Interviewer: How does a binder cover exposed hydrophobic side chains when charged ones, many of them acidic, lie right alongside? That is the problem at this largely helical site on a DUF3781 domain-containing protein.

The target is: MNNYKIEILDKICYTELVFARINKKLSLQLSKEKIIEMIDAIILETNEEQFQKEGKNIYITNKEKNIRLTINSYTNRIITADQLNKLKEKTTNKPTK

The starting nanobody is: EVQLLESGGGLVQAGDSLRLSCAASGRTSDDSRDGWFRQAPGKEREFVAAIFPSIGMTYYADSVKGRFTISRDNAKNTVYLQMNSLKPEDTAIYYCAARVRGISSDSGYYAGIFYWGQGTQVTVSS

The two are predicted to dock like this:
């Protein structure tokens, strides 16, 4: 069994545009260096049981930080980061009336 | 160009403490994200602890939380792993690792470079 955590940490890369996307999705205003540091921390802290490969992507879900990372497993590019509570907001709620 | 040299491993009994050291040489120590990984016989290498350059934020694997402490001495360019309350399950080769801050490549991608030490053996007998 390969260790996704070590492979991802070794090979992860960022396009210029992903930094703005991560800031926007997470409602942050971090520098590129701080974003890279935060992403490394999330990958290190998240138990590998929460790493899930689906198709071309690896999803890393950290419930404590309320963040899910999406990484392309072929190119090792981080695609996006999402807040877990906003992913669940797509669930329809009953009216309060 | 970054070279990492671990020291401090050895044979100890369960409940004992050990302190591992990782001396770095090269030109990028201030910006590196440093960590410790370990590999037990027959298992894959796993994360143990990391220390990040911001305000010295530290991260630990669940199996070592409360027992292990990572620290860094910038003046000596050295990272330490203090291992307390050692268990036989902690028996492994311990590797120091450093990710130097990423620089954009010709392709426009930002990436870091991981450097690994050669490892130091820690054996914990019951």
């Amino acid at each position: 069994m390969n260790n996704y955590k070590i492979e991802i940490l070794d090979k992860i890369c960022y396009t210029e545009l992903v930094f703005a996307r991560i800031n926007k999705k997470l409602s942050l205003q971090l520098s590129k260096e701080k974003i890279i540091e935060m992403i490394d921390a999330i990958i290190l802290e998240t138990n590998e049981e929460q790493f899930q490969k689906e198709g071309k992507n690896i999803y890393i879900t950290n419930k404590e930080k309320n963040i899910r990372l999406t990484i392309n497993s072929y190119t090792n590019r981080i695609i996006t980061a999402d807040q877990l509570n906003k992913l669940k907001e797509k669930t329809t709620n009953k009216p309060t009336k | 160009e970054v070279q990492l040299l671990e020291s401090g491993g050895g044979l100890v009994q369960a409940g004992d403490s050990l302190r591992l050291s990782c001396a770095a040489s090269g030109r990028t120590s201030d910006d590196s994200r440093d960590g410790w990984f370990r590999q037990a016989p027959g298992k894959e290498r796993e994360f143990v602890a990391a220390i990040f350059p911001s305000i010295g934020m530290t991260y630990y694997a669940d199996s070592v939380k409360g027992r292990f402490t990572i620290s860094r001495d910038n003046a000596k360019n050295t990272v330490y792993l203090q291992m307390n309350s050692l268990k036989p399950e902690d028996t492994a080769i311990y590797y120091c690792a450093a990710r130097v801050r990423g620089i954009s490549s010709d392709s426009g991608y930002y990436a870091g470079i991981f450097y690994w030490g050669q490892g130091t053996q820690v054996t914990v007998s019951s």

Designer: Every structure and binding effect here is computed, not measured. Numbering is sequential along each chain, and residues are the binder's unless I assign them to the target.

Framework residues F37, F47 and W116 cover target I6, L9 and L44. In CDR2, F52 lies against target E37, D40, A41 and L44. R33 in CDR1 and R99 in CDR3 form salt bridges with target D40, while Y109 and Y110 in CDR3 meet the loop around target Y14.

Interviewer: With that as the parent, what is the verdict on F52G+G108A+Y109G?

Designer: Predicted to be strongly detrimental, with no reliable pose. G108 only grazes the target, but the other swaps remove the F52 ring and the Y109 ring that covers target C13, T15 and R77. Lost packing is a plausible cause.

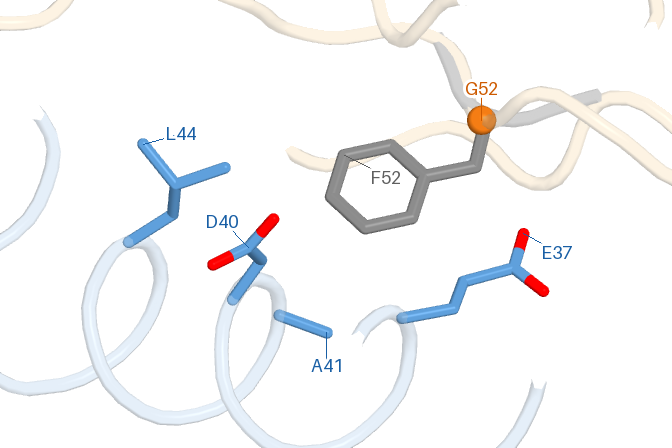
F52G laid onto the parent's pose near target E37, D40, A41 and L44, with the old side chain gray, the new orange and the target blue. These views use one predicted model apiece and draw its polar contacts as dashes; the text follows the consensus of the predictions, so the two can differ.

Interviewer: Does Y109K+Y110V bind less or more avidly than the parent?

Designer: Less avidly, by prediction. Y110 rests on target F19 and hydrogen-bonds to target E16 and K32, bonds that valine's side chain cannot make. Lysine may also dislike being near target R77, though the mutant's placement is uncertain.

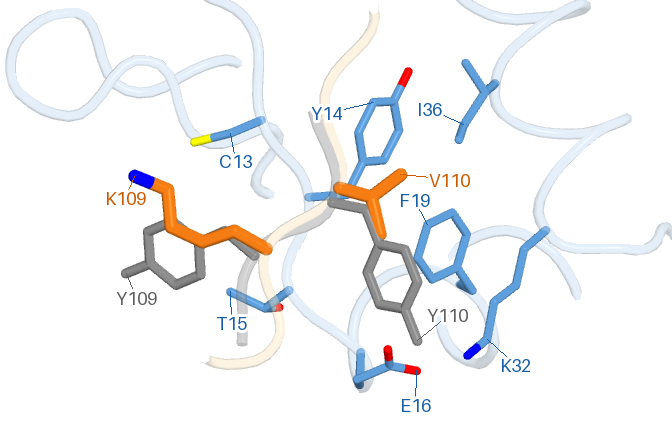
Y110V and Y109K near target C13, Y14, E16, F19 and K32.

Interviewer: Does R99G+Y109I+F114R lose or gain affinity?

Designer: It loses predicted affinity. Glycine cannot keep the salt bridge to target D40, and arginine puts a charge where F114, in CDR3, covers target L9 and D10. Without a dependable pose, these remain suspicions.

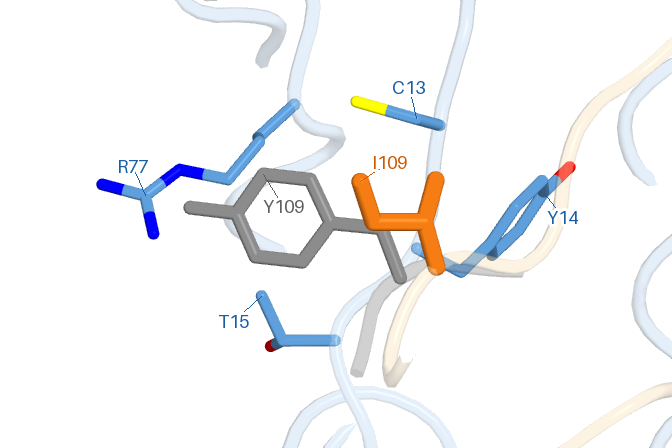
Y109I beside target C13, Y14, T15 and R77.

Interviewer: Is S54G+Y110G+F114Y a stronger or weaker binder?

Designer: Much weaker in the model, and it has no settled position. The glycines remove the Y110 ring and the CDR2 serine hydroxyl beside target K34 and E37, and may loosen both loops. The effect of F114Y cannot be separated out.

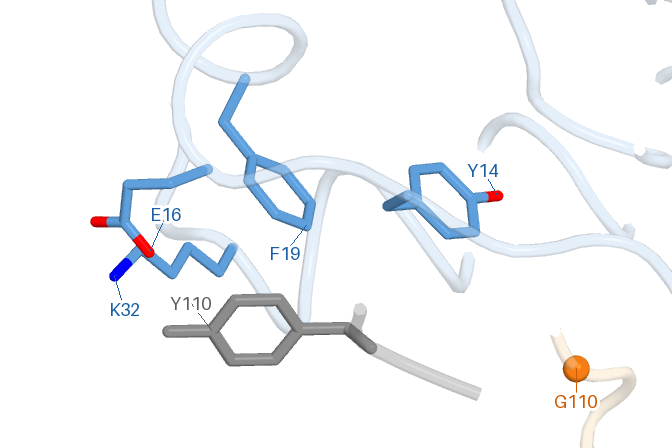
Y110G laid onto the parent's pose, with target Y14, E16, F19 and K32.

Interviewer: Verdict on A50G+Y110P+F114L?

Designer: Predicted to be about neutral, so the parent stays. Proline gives up the tyrosine's contacts, including a backbone bond to target Y14. L114 keeps target D10 but loses L9, and position 50 stops brushing target L44. New CDR2 contacts with target K34 and E37 may compensate.

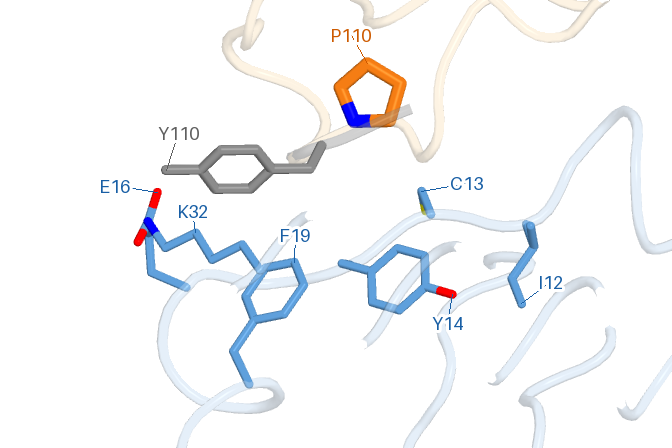
Y110P with target C13, Y14, E16, F19 and K32.

Interviewer: Does F52P+S54A+R99P bind less or more avidly?

Designer: Far less avidly, the prediction says, and no convincing complex forms. The ring and the arginine that meet target D40 both go, along with the serine hydroxyl. The prolines might also distort their loops.

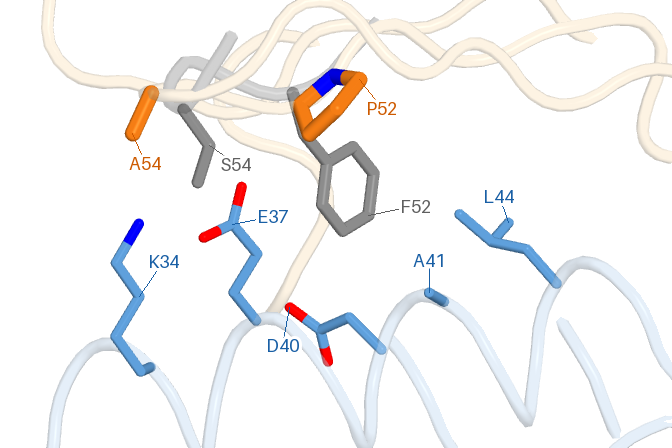
F52P and S54A laid onto the parent's pose, near target K34, E37, D40 and L44.

Interviewer: Does affinity fall or rise with R33K+F52W+Y110W?

Designer: Computed affinity falls. Charge and aromatic character survive, so shape may matter: lysine has less reach toward target D40, and tryptophans need more room. The pose is too uncertain to tell.

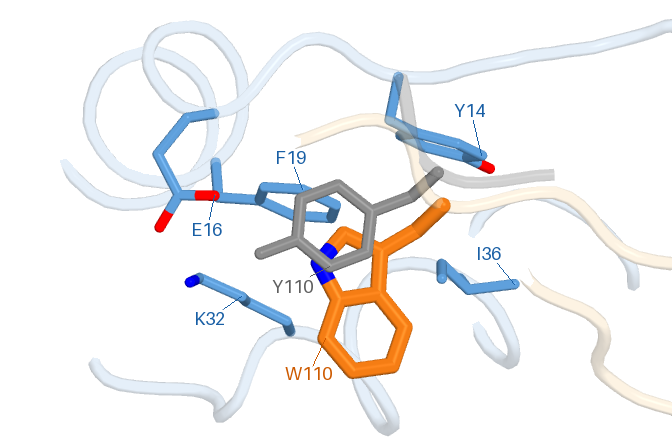
Y110W among target Y14, E16, F19, K32 and I36.

Interviewer: Is F52L+Y109I stronger or weaker?

Designer: Neither. It is modelled about on par with the parent, which stays. L52 keeps only target A41 and L44, and I109 only target C13. New packing of A50 against target L44 and P53 against target E37 may offset that.

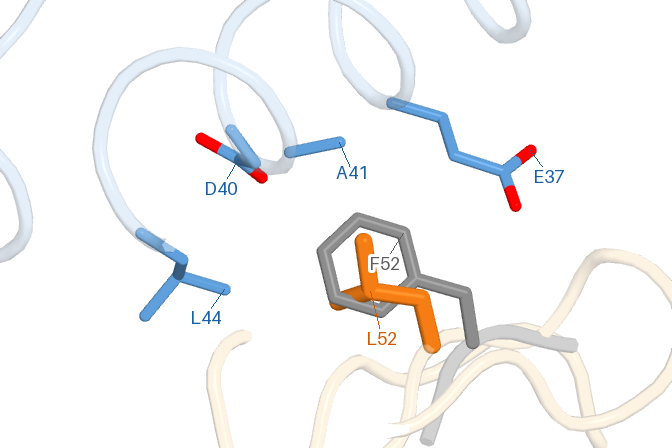
F52L facing target E37, D40, A41 and L44.

Interviewer: Verdict on Y59G+Y110L?

Designer: Strongly beneficial in the prediction, and this becomes the parent. Y59 in CDR2 lies against target A41 and E45, whereas glycine hardly reaches the latter. L110 trades the tyrosine's bonds for a light touch on target I12 and C13. Those losses do not explain a gain, but the pose shifts, bringing S54 against target E37 and I55 against target K34. Less bulk may let the binder sit better.

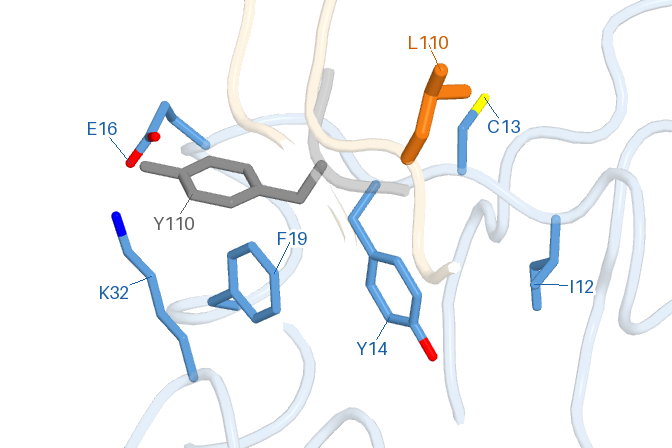
Y110L with target I12, C13, Y14, E16, F19 and K32.

Interviewer: Does F52I+R99Y bind less or more avidly than this new parent?

Designer: Far less avidly, as modelled, with no trustworthy pose. Tyrosine cannot replace the salt bridge from R99 to target D40, and branched isoleucine may fit the helix less well than the flat F52 ring.

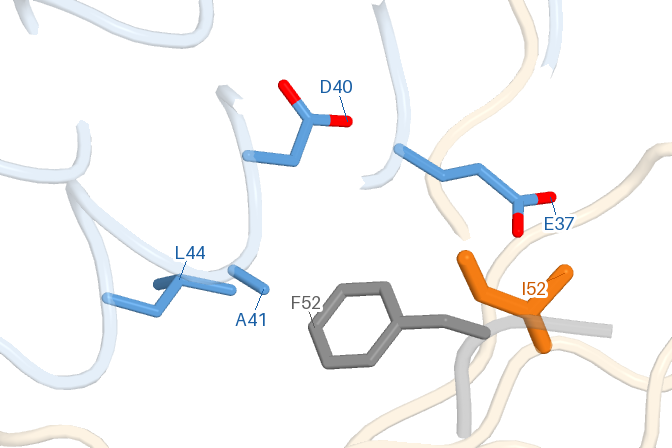
F52I laid onto the parent's pose, beside target E37, D40, A41 and L44.

Interviewer: Does S32Y+F52L+S54L lose or gain affinity?

Designer: It loses a great deal of predicted affinity. L52 retains only target A41, and F37 leaves target L44. L54 keeps the backbone bond to target E37 but lacks the serine's side-chain bond. Position 32, in CDR1, makes no lasting contact either way.

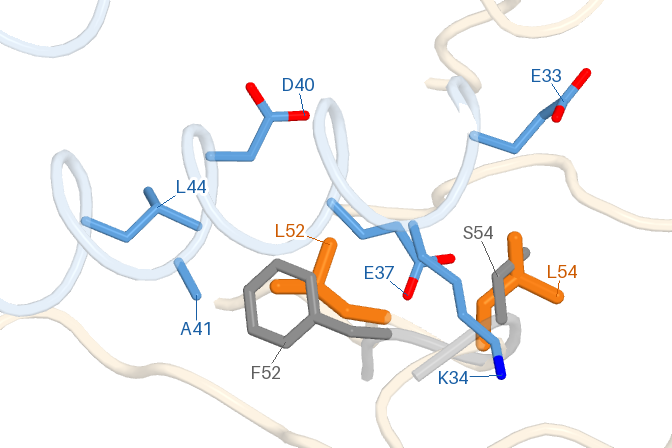
S54L and F52L near target E33, E37, A41 and L44.

Interviewer: Is R33H+R101L+G108D stronger or weaker?

Designer: Stronger by prediction, so all three swaps carry forward. H33 replaces the salt bridge to target D40 with a hydrogen bond and packing. In CDR3, L101 still touches target E33 without pairing charges, D108 has no stable contact, and Y109 settles against target C13, T15 and R77. Exposed salt bridges may be worth little here, but no single swap can take the credit.

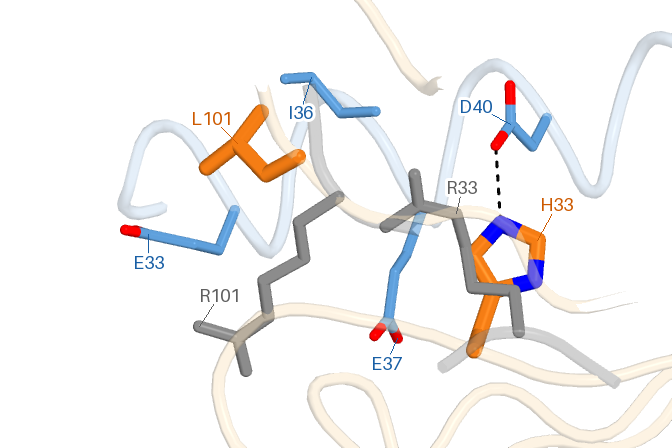
R33H and R101L with target E33, I36, E37 and D40.

Interviewer: Verdict on D30N+F52L?

Designer: Predicted to be strongly detrimental. Position 30, in CDR1, has no regular partner before or after, so suspicion falls on leucine. It lets go of target D40 and L44, and F37 again loses target L44.

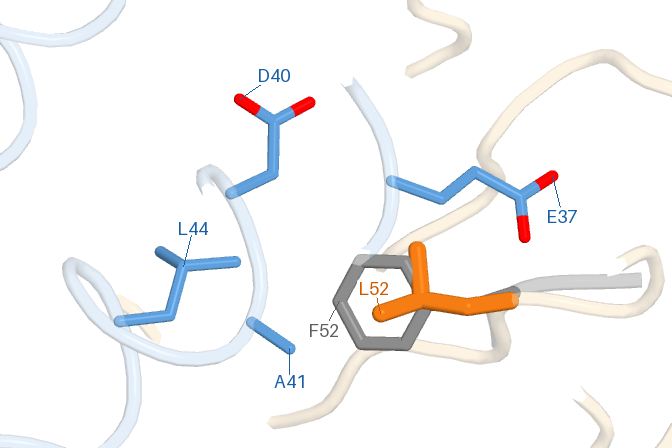
F52L alongside target E37, D40, A41 and L44.

Interviewer: Does F52L+G59Y+Y109I bind less or more avidly?

Designer: Far less avidly in the model. Y59 regains target A41 and E45, but L52 and F37 both lose target L44. I109 keeps target C13 while giving up target Y14, T15 and R77.

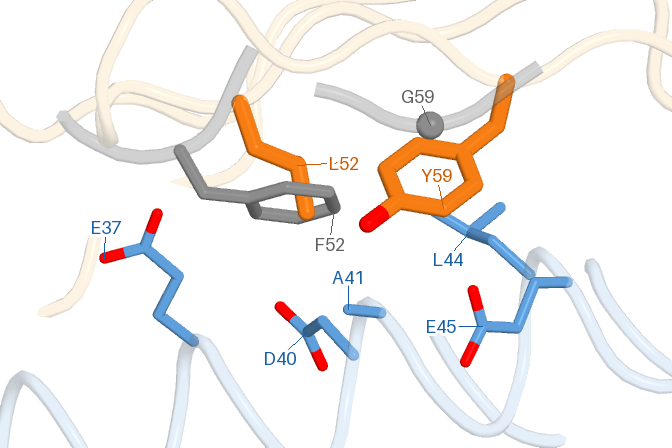
F52L and G59Y near target E37, D40, A41, L44 and E45.

Interviewer: Does F52L+L110Y lose or gain affinity?

Designer: Computed affinity drops sharply. In this parent, L110 touches target F19 and I36 and bonds to the backbone of target Y14. Tyrosine keeps that bond and adds one to target E16. However, L52 and F37 come away from target L44, which seems the likelier source of trouble.

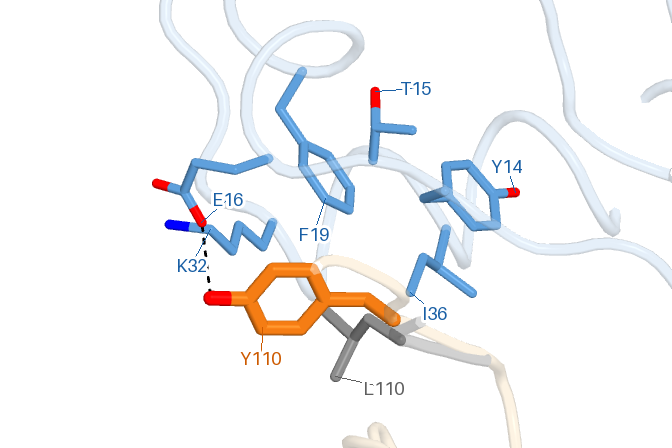
L110Y among target Y14, E16, F19, K32 and I36.

Interviewer: Is S54Y+L101P+F114Y stronger or weaker?

Designer: Weaker, as predicted. Y54 reaches target K34 but drops the side-chain bond to target E37, and neighbouring I55 loses its packing on both, perhaps through crowding. P101 still meets target E33, while Y114 keeps target L9 but not D10.

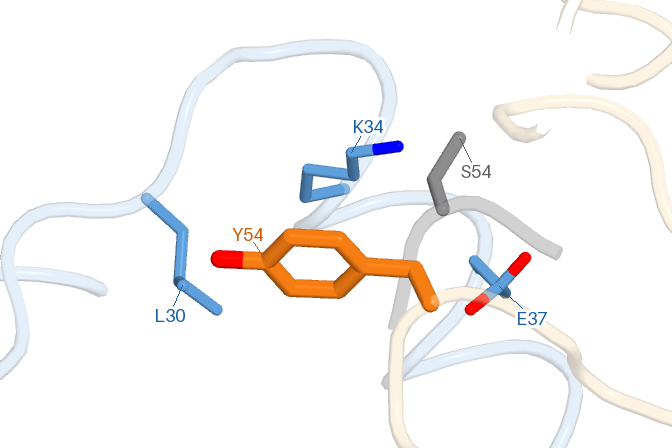
S54Y beside target L30, K34 and E37.

Interviewer: Verdict on S107F+L110F?

Designer: Detrimental in the model. S107 in CDR3 skims target C13, whereas F107 finds no steady partner. F110 lies against target E16, F19 and K32 with no hydroxyl for the charged groups. Either an exposed ring or those unsatisfied charges could be costly.

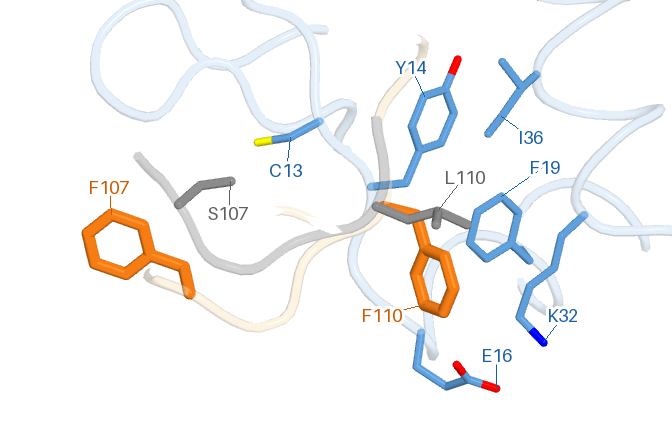
L110F and S107F near target C13, Y14, E16, F19 and K32.

Interviewer: Does P53R+L110Y+F114Y bind less or more avidly?

Designer: More avidly, by prediction, and it becomes the parent. Y110 keeps target F19 and adds hydrogen bonds to target E16 and K32. R53 in CDR2, like the proline, scarcely reaches target E37, and Y114 holds target L9 but not D10. Framework Y60 and D62 gain bonds to target E45 and N47 respectively, although H33 loses its bond to target D40 and F52 leaves target L44. The Y110 hydroxyl is a plausible contributor, but this mutant does not isolate it.

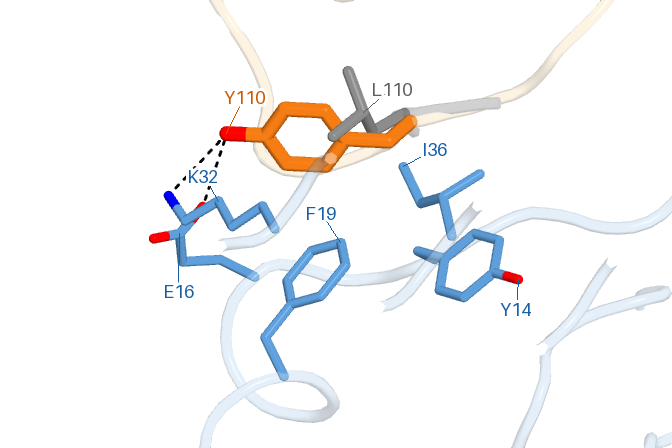
L110Y with target Y14, E16, F19, K32 and I36.

Interviewer: Which design is best overall?

Designer: That one, which is predicted to bind far better than the start. It carries R33H+P53R+Y59G+R101L+G108D+F114Y, with position 110 back to tyrosine.

Its sequence is: EVQLLESGGGLVQAGDSLRLSCAASGRTSDDSHDGWFRQAPGKEREFVAAIFRSIGMTGYADSVKGRFTISRDNAKNTVYLQMNSLKPEDTAIYYCAARVLGISSDSDYYAGIYYWGQGTQVTVSS

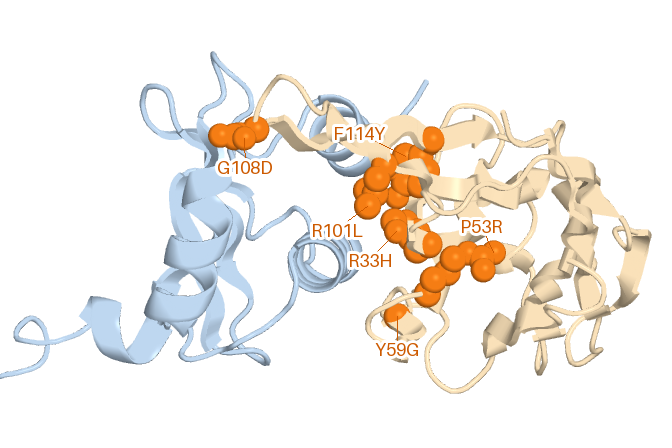
The final complex, with the target pale blue, the binder pale orange and side chains that differ from the start as orange spheres.

Interviewer: What does this target want from a binder?

Designer: The predictions favor hydrophobic cover for target I6, L9 and L44, supplied by F37, F47, W116 and a ring at 114. Along the acidic helix, they favor phenylalanine at 52, a small hydrogen-bonding serine at 54 and arginine at 99 paired with target D40. Not every acid needs a salt bridge, since histidine serves at 33 and leucine at 101.

Near the target's loop, they favor tyrosine at 109 against target T15 and R77, and at 110, where the ring meets target F19 and the hydroxyl suits target E16 and K32. Position 110 has some latitude, as leucine appears there with glycine at 59 in a large predicted gain.

They argue against replacing R99, putting bulk at 54 and, above all, changing F52. Even leucine is tolerated there only in a mutant of the starting design, and each later mutant carrying it also loses F37's contact with target L44. Because the swaps always come in groups, all of these preferences are inferences.